# Tuning a minibinder against a MaoC-like domain

A histidine stands out in this site, set in a short helix near an aspartate and across from an exposed strand edge. It belongs to the target, a bacterial MaoC-like domain-containing protein.

Target sequence: MENIAIGERFHRKVLVGADEARRFAAITGDENPIHSDEDFARRSRFGNLVVPGGQLISLMTGLVATHFFQPSGRIGVGLEFSCVAHRAVKAGQEVEISWEVTAVQDEPTLSGTVVTLKGLVSDGQGNTFVTAVTKTLVTDRP

The starting design, an 80-residue minibinder: QIEMKVEDHPDGSARIEMTLPDGPKDLLDLLKKPDDDFLKRYPAPRMTMEFDGDMDPEEKESFFGNFFFLFFKYFFFFFQ

This is the structural model for those sequences.
Amino acid sequence: MENIAIGERFHRKVLVGADEARRFAAITGDENPIHSDEDFARRSRFGNLVVPGGQLISLMTGLVATHFFQPSGRIGVGLEFSCVAHRAVKAGQEVEISWEVTAVQDEPTLSGTVVTLKGLVSDGQGNTFVTAVTKTLVTDRP
Amino acid sequence: QIEMKVEDHPDGSARIEMTLPDGPKDLLDLLKKPDDDFLKRYPAPRMTMEFDGDMDPEEKESFFGNFFFLFFKYFFFFFQ
Repeated sequence: MENIAIGERFHRKVLVGADEARRFAAITGDENPIHSDEDFARRSRFGNLVVPGGQLISLMTGLVATHFFQPSGRIGVGLEFSCVAHRAVKAGQEVEISWEVTAVQDEPTLSGTVVTLKGLVSDGQGNTFVTAVTKTLVTDRP
Repeated sequence: QIEMKVEDHPDGSARIEMTLPDGPKDLLDLLKKPDDDFLKRYPAPRMTMEFDGDMDPEEKESFFGNFFFLFFKYFFFFFQ
């Protein structure tokens, strides 16, 4: 098992364009026009298309998986995920997804480690969009 | 299958909690049967989304949708 340390941090800047937001909404069956109808979104208080919340969460969990799952023979099993939504992210708005390991628990009978992480979606200008906590089991393939 | 609980609070905040009481066994069978101590620490997959009290209904709805059911299923796929 690769070393996973409390205090380990990783991040990625992301930008979800209008086409990407529309496609995610369409694929997931989210019919809220704020995600796909540019005229509706322009007239809204947001002034632009809004990135689906599920897309943000998927990008957040995808970064966790990319960081820990990449070694050959490992998988991640989500145990818990919680978040607080603070503000919507607009299409074309660059944000940073960041995670920090806050707890590590060895689970030798499962050849794995349960990792607790705190997550943040922010823009580097004092805005917080999502805060999150997740617990995931990182383990070898059966 | 999925159990969902929705709470609206007087300060404008809201909370959605989803659990999958039988779900751990589907994924954890790939992990060769966790012991009872593990299951006490991590009894069932749980996903919670809370909304800041400063968010208005339209902003909360930008996070809502039929996708939370797909999101739960999608979350498990991301960790495979």

Every structure and every effect on binding described here comes from computation, not experiment. Each variant is built on the running best and compared with it. Mutated residues are always the binder's, and the residues they touch are the target's.

## 1. Positions 48, 63, 70 and 75

What happens with valine in place of Thr48, tryptophan in place of Phe63, alanine in place of Leu70 and histidine in place of Phe75? Thr48 pairs its backbone with the target's Phe81 and Cys83, and Phe63 nestles among Gly53, Ala85, Arg87, Ala88 and Val130. Leu70 has no lasting contact, while Phe75 rests on Gly78.

The variant ranks higher and becomes the running best. Val48 preserves the pairing, Trp63 also reaches Leu56, Ala70 meets Ile57, and His75 hydrogen-bonds to the Gly78 backbone. A fuller pocket and a new polar anchor may both contribute.

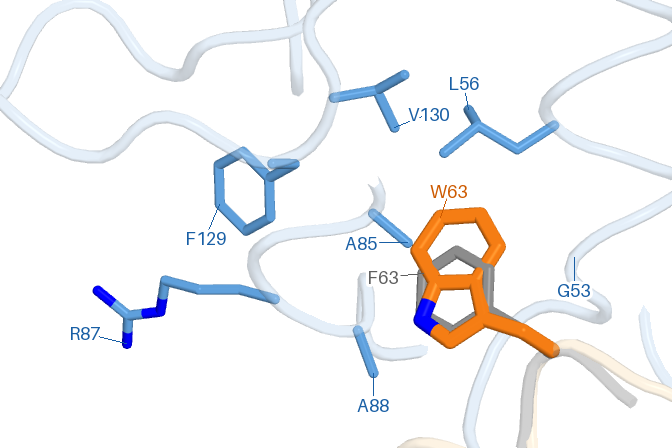
Tryptophan in place of Phe63 near Gly53, Leu56, Ala85 and Val130, with the old side chain gray, the new one orange and target residues blue. Only one of the repeated predictions is pictured each time, with dashes for its possible hydrogen bonds; the discussion ignores those that don't recur across predictions.

## 2. Positions 38, 58, 59 and 69

How does the design fare with methionine in place of Phe38, arginine in place of Glu58, methionine in place of Glu59 and tyrosine in place of Phe69? Phe38 covers the target's Leu79, Glu107 and Leu110. Both glutamates touch Phe46, Glu59 also forms a salt bridge with Arg45, and Phe69 lies against Phe24 and Thr28.

The combination is predicted to be harmful and is dropped. The binder repositions: Met38 only grazes Leu110, Tyr69 loses steady contact, and Met59 cannot keep the salt bridge. Arg58's backbone bond to Asn32 apparently does not compensate.

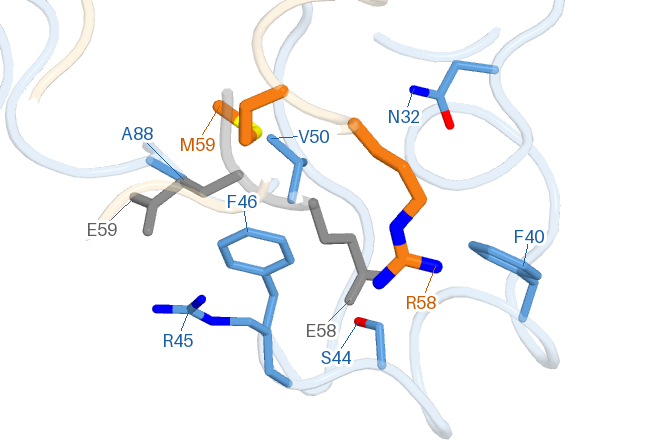
Methionine in place of Glu59 and arginine in place of Glu58, with the target's Asn32, Arg45 and Phe46.

## 3. Positions 45, 51, 56 and 70

What about glutamate in place of Pro45, arginine in place of Phe51, asparagine in place of Asp56 and aspartate in place of Ala70? In that order, the old residues brush the target's Leu79 and rest on Ala85, Arg45 and Ile57.

This variant is inferior by the score and is set aside. In an altered pose, Glu45 meets Gly78 and Asn56 stays by Arg45, but Arg51 scarcely reaches Ala85 and Asp70 leaves Ile57. Charges probably suit these nonpolar spots poorly.

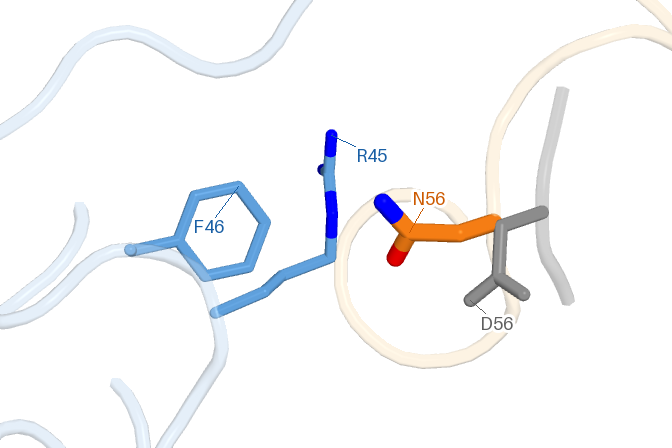
Asparagine in place of Asp56, beside the target's Arg45 and Phe46.

## 4. Position 49

What does valine in place of Met49 do? The methionine extends from the binder's pairing strand to the target's Ile57, Cys83 and Ala85.

The mutation is predicted to be advantageous and is carried forward. Val49 touches only Cys83, but the binder's Asp52 regains a backbone bond to Ala85. Valine's branched side chain favors strands, so it may steady the pairing despite covering less surface.

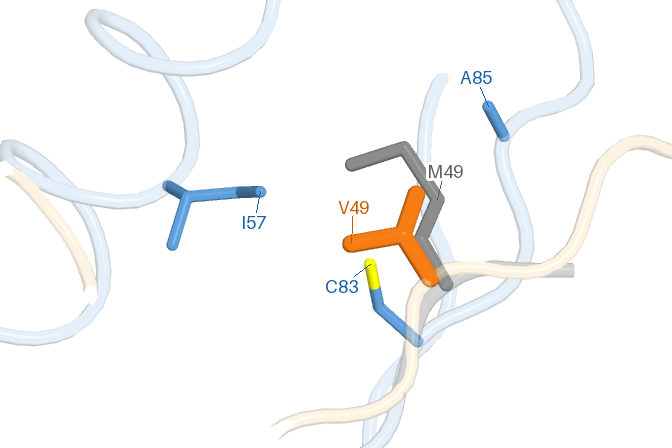
Valine in place of Met49, with the target's Ile57, Cys83 and Ala85.

## 5. Positions 38 and 62

What follows from leucine in place of Phe38 and alanine in place of Ser62? Phe38 spans the target's Leu79, Glu107 and Leu110, while Ser62 touches Phe46 and Val50 and bonds through its backbone to His35.

The pair ranks lower and is not kept. Ala62 retains serine's contacts and adds Ile34, whereas Leu38 holds only Leu110. Losing the broad aromatic ring is the likelier cost.

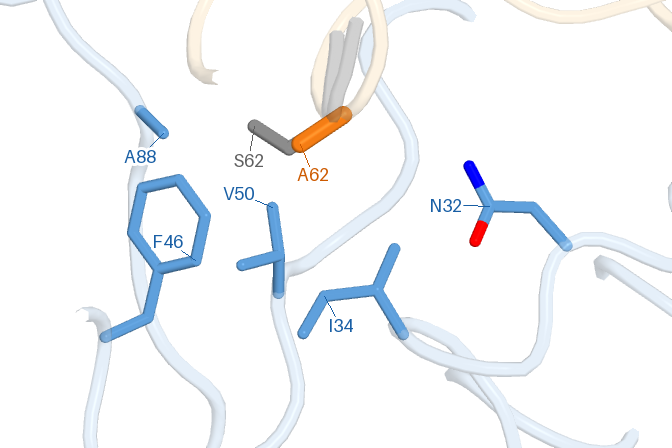
Alanine in place of Ser62, among the target's Ile34, Phe46 and Val50.

## 6. Position 50

What is the effect of proline in place of Glu50? The glutamate lies against the target's Val84, and its backbone hydrogen-bonds to Cys83 and Ala85.

It is predicted to be severely damaging and is discarded. The complex cannot be modelled reliably, so the new contacts are unknown. Proline lacks the amide hydrogen needed for pairing, and probably disrupts the shared sheet.

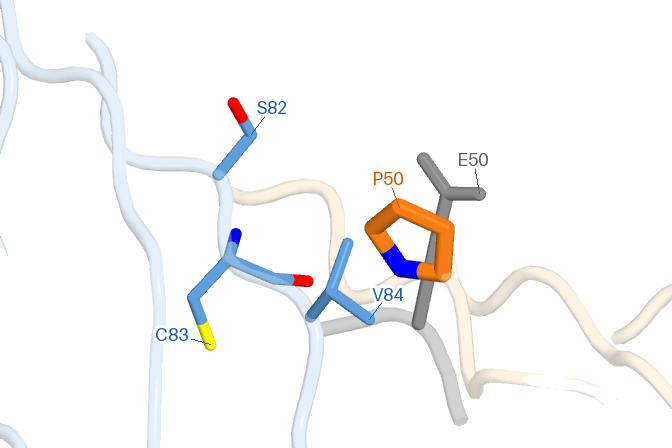
Proline in place of Glu50, near the target's Ser82, Cys83 and Val84.

## 7. Position 66

How does serine in place of Asn66 compare? This loop asparagine hydrogen-bonds to the backbone of the target's Thr28.

The swap is predicted to be harmless, with no clear gain, and the running best stands. Ser66 bonds to Thr28 and touches Phe24, while contacts elsewhere come and go. Either small polar residue seems adequate.

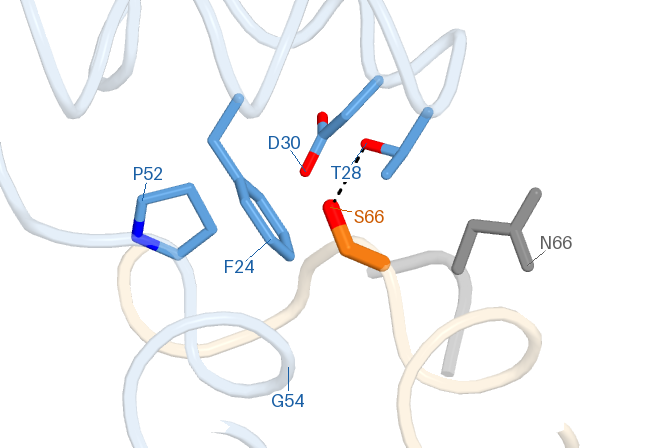
Serine in place of Asn66, near the target's Phe24, Thr28 and Asp30.

## 8. Positions 33, 62 and 65

What comes of isoleucine in place of Lys33, leucine in place of Ser62 and asparagine in place of Gly65? Lys33 skims the target's Leu110 and Gly65 skims Asp30, while Ser62 sits against His35, Phe46 and Val50.

The variant ranks far lower and is dropped. Ile33 settles on Leu110, but the binder moves, and Leu62 loses His35 and Val50 while meeting Ile34. Leucine may be too bulky here, or the loop may need glycine's flexibility.

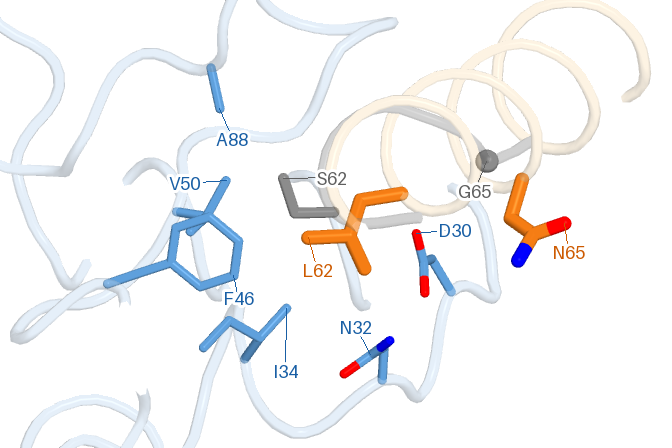
Leucine in place of Ser62 and asparagine in place of Gly65, with the target's Asp30, Ile34, Phe46 and Val50.

## 9. Positions 52, 62 and 69

And proline in place of Asp52, alanine in place of Ser62 and tyrosine in place of Phe69? Asp52 hydrogen-bonds to the target's His86 and the Ala85 backbone. Ser62 contacts His35, Phe46 and Val50, and Phe69 covers Phe24 and Thr28.

Superior by the score, this variant becomes the running best. Pro52 trades those bonds for contact with Val84, Ala62 adds Ile34, and Tyr69 keeps both partners. Proline may stiffen the loop beyond the strand, and alanine suits a nonpolar niche, though neither is tested alone.

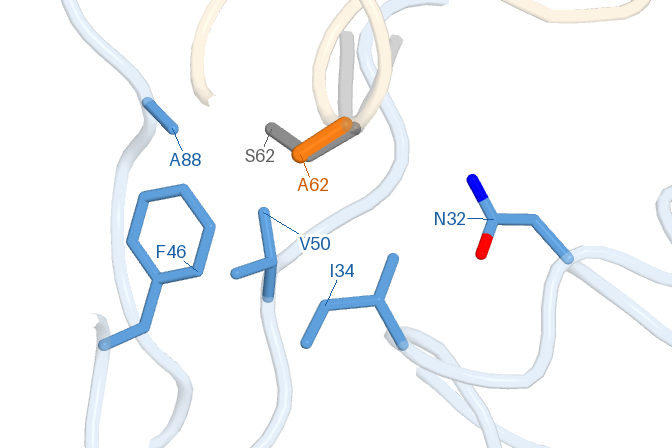
Alanine in place of Ser62, with the target's Ile34, Phe46, Val50 and Ala88.

## 10. Position 47

How does histidine in place of Met47 perform? The methionine reaches from the pairing strand to the target's Ile57 and Phe81.

The mutation is predicted to be very harmful and is rejected. His47 keeps Phe81 but loses Ile57, and the binder's Arg46 loses its backbone bond to Leu79. A rigid, polar ring probably fits this greasy spot worse than a flexible, nonpolar chain.

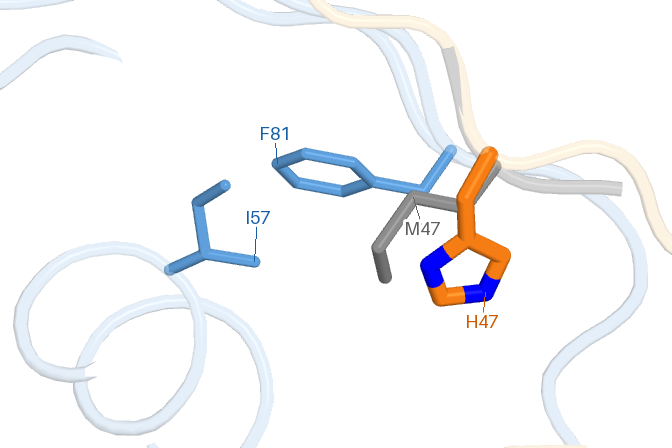
Histidine in place of Met47, beside the target's Ile57 and Phe81.

## 11. Position 64

Does leucine in place of Phe64 matter? The phenylalanine makes only glancing contact with the target's Asp30.

The change is predicted to be tolerated, ranking about level, and is not adopted. Leu64 merely brushes Asp30 and His35, which suggests that neither side chain contributes much.

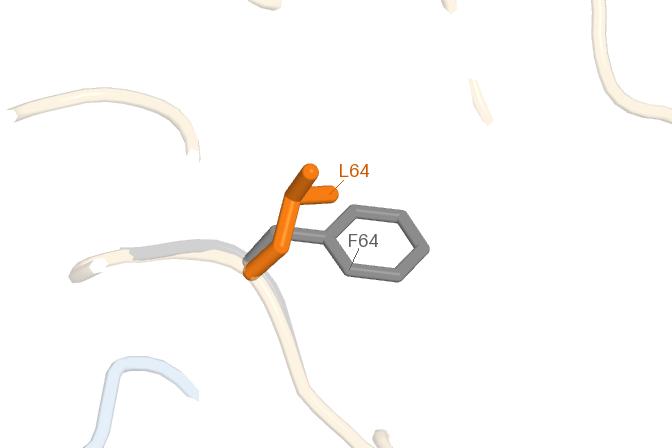
Leucine in place of Phe64, with no target residue close enough to be drawn.

## 12. Positions 42, 49 and 63

What results from leucine in place of Tyr42, methionine in place of Val49 and tyrosine in place of Trp63? Tyr42 touches the target's Leu79, Glu80, Val114 and Lys135. Val49 meets Cys83, and Trp63 fills the pocket between Gly53 and Ala88.

The ranking hardly moves, so the running best stays. Leu42 loses tyrosine's partners, Met49 recovers Ile57 and Ala85, and Tyr63 keeps most pocket contacts, including a bond to the Arg87 backbone. Gains and losses may cancel.

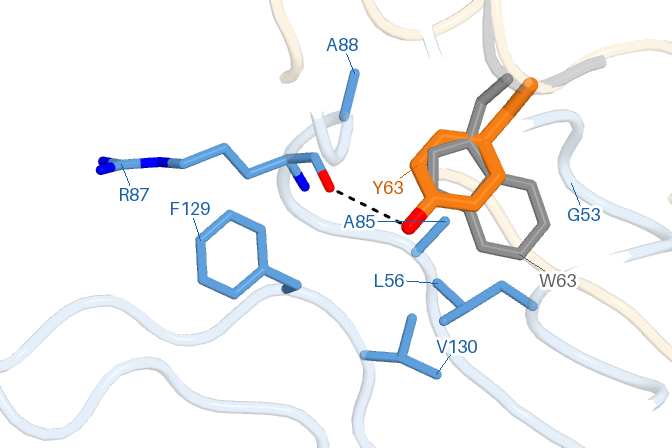
Tyrosine in place of Trp63, among the target's Gly53, Leu56, Ala85, Arg87 and Val130.

## 13. Positions 34, 45 and 66

What do lysine in place of Pro34, leucine in place of Pro45 and serine in place of Asn66 bring? Pro34 rests on the target's Leu110, Pro45 grazes Leu79, and Asn66 bonds to the Thr28 backbone.

Together they are predicted to be helpful, and all are carried forward. Lys34 only skims Thr109, Leu45 lies firmly against Leu79, and Ser66 bonds to Thr28 and Asp30. Since serine alone made little difference earlier, leucine's nonpolar contact is a plausible, unproven source of the gain.

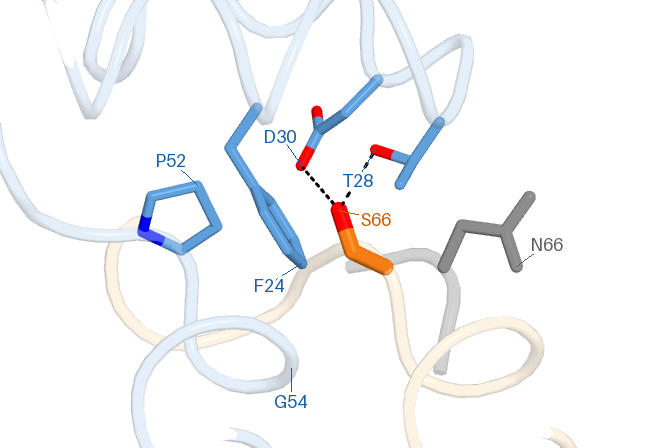
Serine in place of Asn66, with the target's Phe24, Thr28, Asp30 and Gly54.

## 14. Positions 35, 45, 48 and 58

What happens with asparagine in place of Asp35, glutamate in place of Leu45, glutamine in place of Val48 and leucine in place of Glu58? Asp35 bonds to the target's Thr109, close to the like-charged Glu107. The others touch Leu79, Ser82 and Arg45, respectively.

The variant ranks lower and is left behind. Asn35 keeps its bond, Gln48 adds one to Ser82, and Leu58 moves to Ile34 and Phe46. Glu45 hardly meets Leu79, and that weakened nonpolar contact may outweigh the gains.

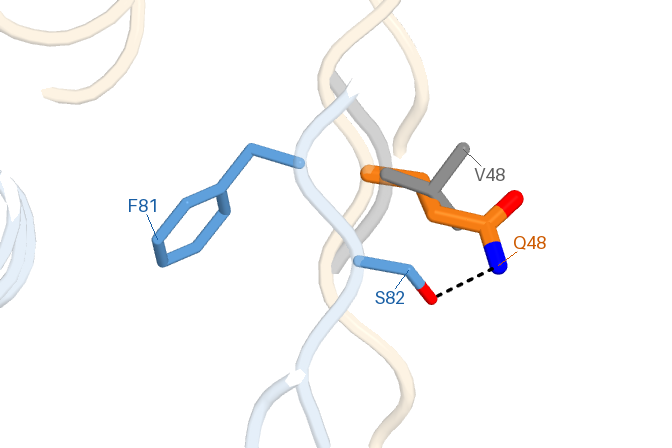
Glutamine in place of Val48, beside the target's Phe81 and Ser82.

## 15. Positions 27, 55, 56 and 63

How about methionine in place of Leu27, leucine in place of Met55, alanine in place of Asp56 and tyrosine in place of Trp63? Leu27 touches the target's Val77, Met55 touches Ala85, Asp56 forms a salt bridge with Arg45, and Trp63 occupies its pocket.

The set is predicted to be tolerated, without improvement, and is not kept. Met27 adds Leu137, Leu55 loosens from Ala85, Ala56 forfeits the salt bridge, and Tyr63 still meets Gly53, Ile57 and Ala85. That salt bridge appears dispensable here.

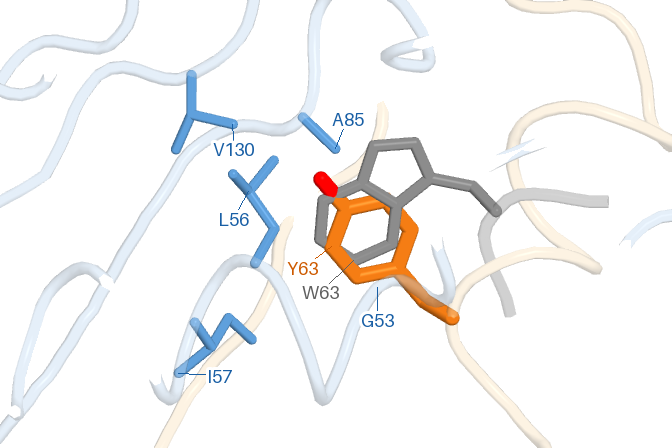
Tyrosine in place of Trp63 near the target's Gly53, Ile57 and Ala85, with the old binder laid onto the new pose.

## 16. Positions 29, 41 and 68

What follows from alanine in place of Asp29, lysine in place of Arg41 and proline in place of Phe68? Only Arg41 has a steady partner, forming a salt bridge with the target's Glu107.

The trio is predicted to be damaging and is dropped. Lys41 keeps the bridge, Ala29 stays clear of the target, and Pro68 brushes Thr28, Gly29 and Asp30. These contacts explain little, though proline might distort its helix.

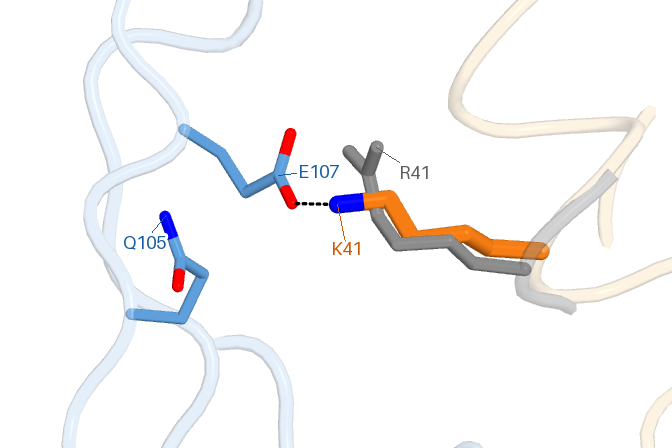
Lysine in place of Arg41, near the target's Gln105 and Glu107.

## 17. Position 41

What does lysine in place of Arg41 do alone? The arginine, again, pairs with the target's Glu107.

It is predicted to be harmless, with an essentially unchanged ranking, and the running best stands. Lysine preserves the salt bridge, so the previous loss probably involves position 29 or 68.

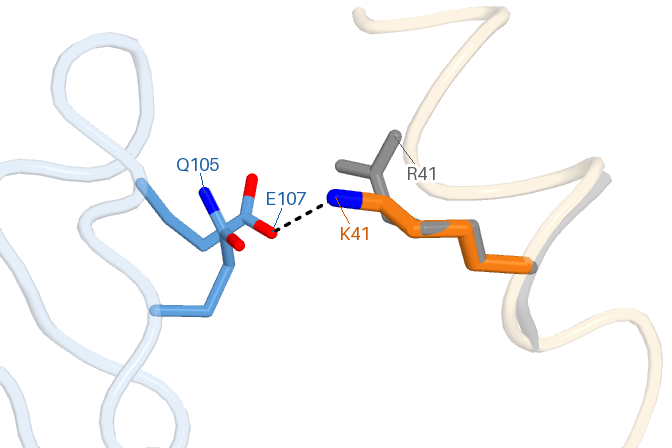
Lysine in place of Arg41, with the target's Gln105 and Glu107.

## 18. Positions 29 and 35

How do alanine in place of Asp29 and phenylalanine in place of Asp35 fare? Asp29 has no lasting target contact, while Asp35 hydrogen-bonds to Thr109 near Glu107.

The variant is far inferior by the score and is discarded. Phe35 gives up that bond and takes Leu110, which the binder's Leu28 and Lys33 lose. The ring may crowd them out, although Ala29, present in both this setback and variant 16, could also matter.

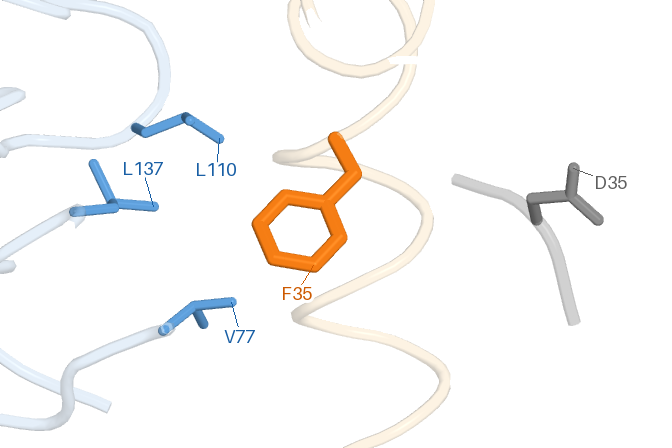
Phenylalanine in place of Asp35 near the target's Val77, Leu110 and Leu137, with the old binder laid onto the new pose.

## 19. Positions 24 and 61

What comes of serine in place of Pro24 and aspartate in place of Glu61? Pro24 has no steady partner, and Glu61 just grazes the target's Asn32.

The pair ranks higher and is kept. Ser24 skims Leu79 and Asp61 skims Asn32, too little to explain the gain. The effect may be indirect, as the binder's Lys33 gains a bond to the Leu110 backbone and contact with Thr139.

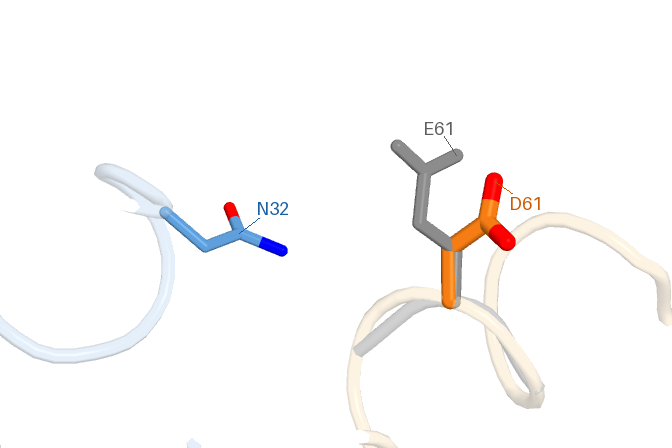
Aspartate in place of Glu61, beside the target's Asn32.

## What the target favors

The best design overall is variant 19, which also carries the mutations of variants 1, 4, 9 and 13. It ranks far higher than the start, and its interface is predicted with confidence.

Its sequence: QIEMKVEDHPDGSARIEMTLPDGSKDLLDLLKKKDDDFLKRYPALRMVVEFPGDMDPEEKDAWFGSFFYAFFKYHFFFFQ

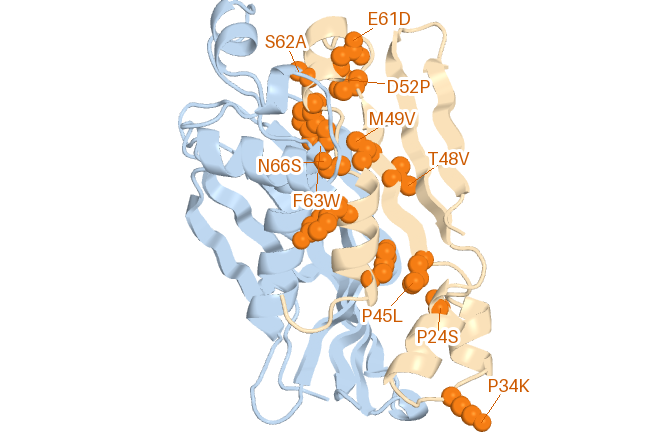
The whole final complex, with the target pale blue, the binder pale orange and side chains that differ from the start as orange spheres.

The predictions favor a binder strand, residues 46 to 50, paired with the target's edge from Leu79 to Ala85. Methionine at binder position 47 and valine at 49 have the clearest support, from single mutations.

Other preferences are inferred mostly from combinations. The target's pocket near Gly53 and Ala85 takes a large aromatic at binder position 63, and its niche by Ile34 and Phe46 takes a small residue at 62. Its Leu79 and Leu110 patch suits the binder's Phe38 and Leu45. On the binder, His75 and a small polar residue at 66 supply hydrogen bonds, while either arginine or lysine at 41 serves the target's Glu107.

The predictions argue most clearly against proline at binder position 50 and histidine at 47. More tentatively, they disfavor bulk at 35, 62 or 65, charge at 45, 51 or 70, and removing the ring at 38.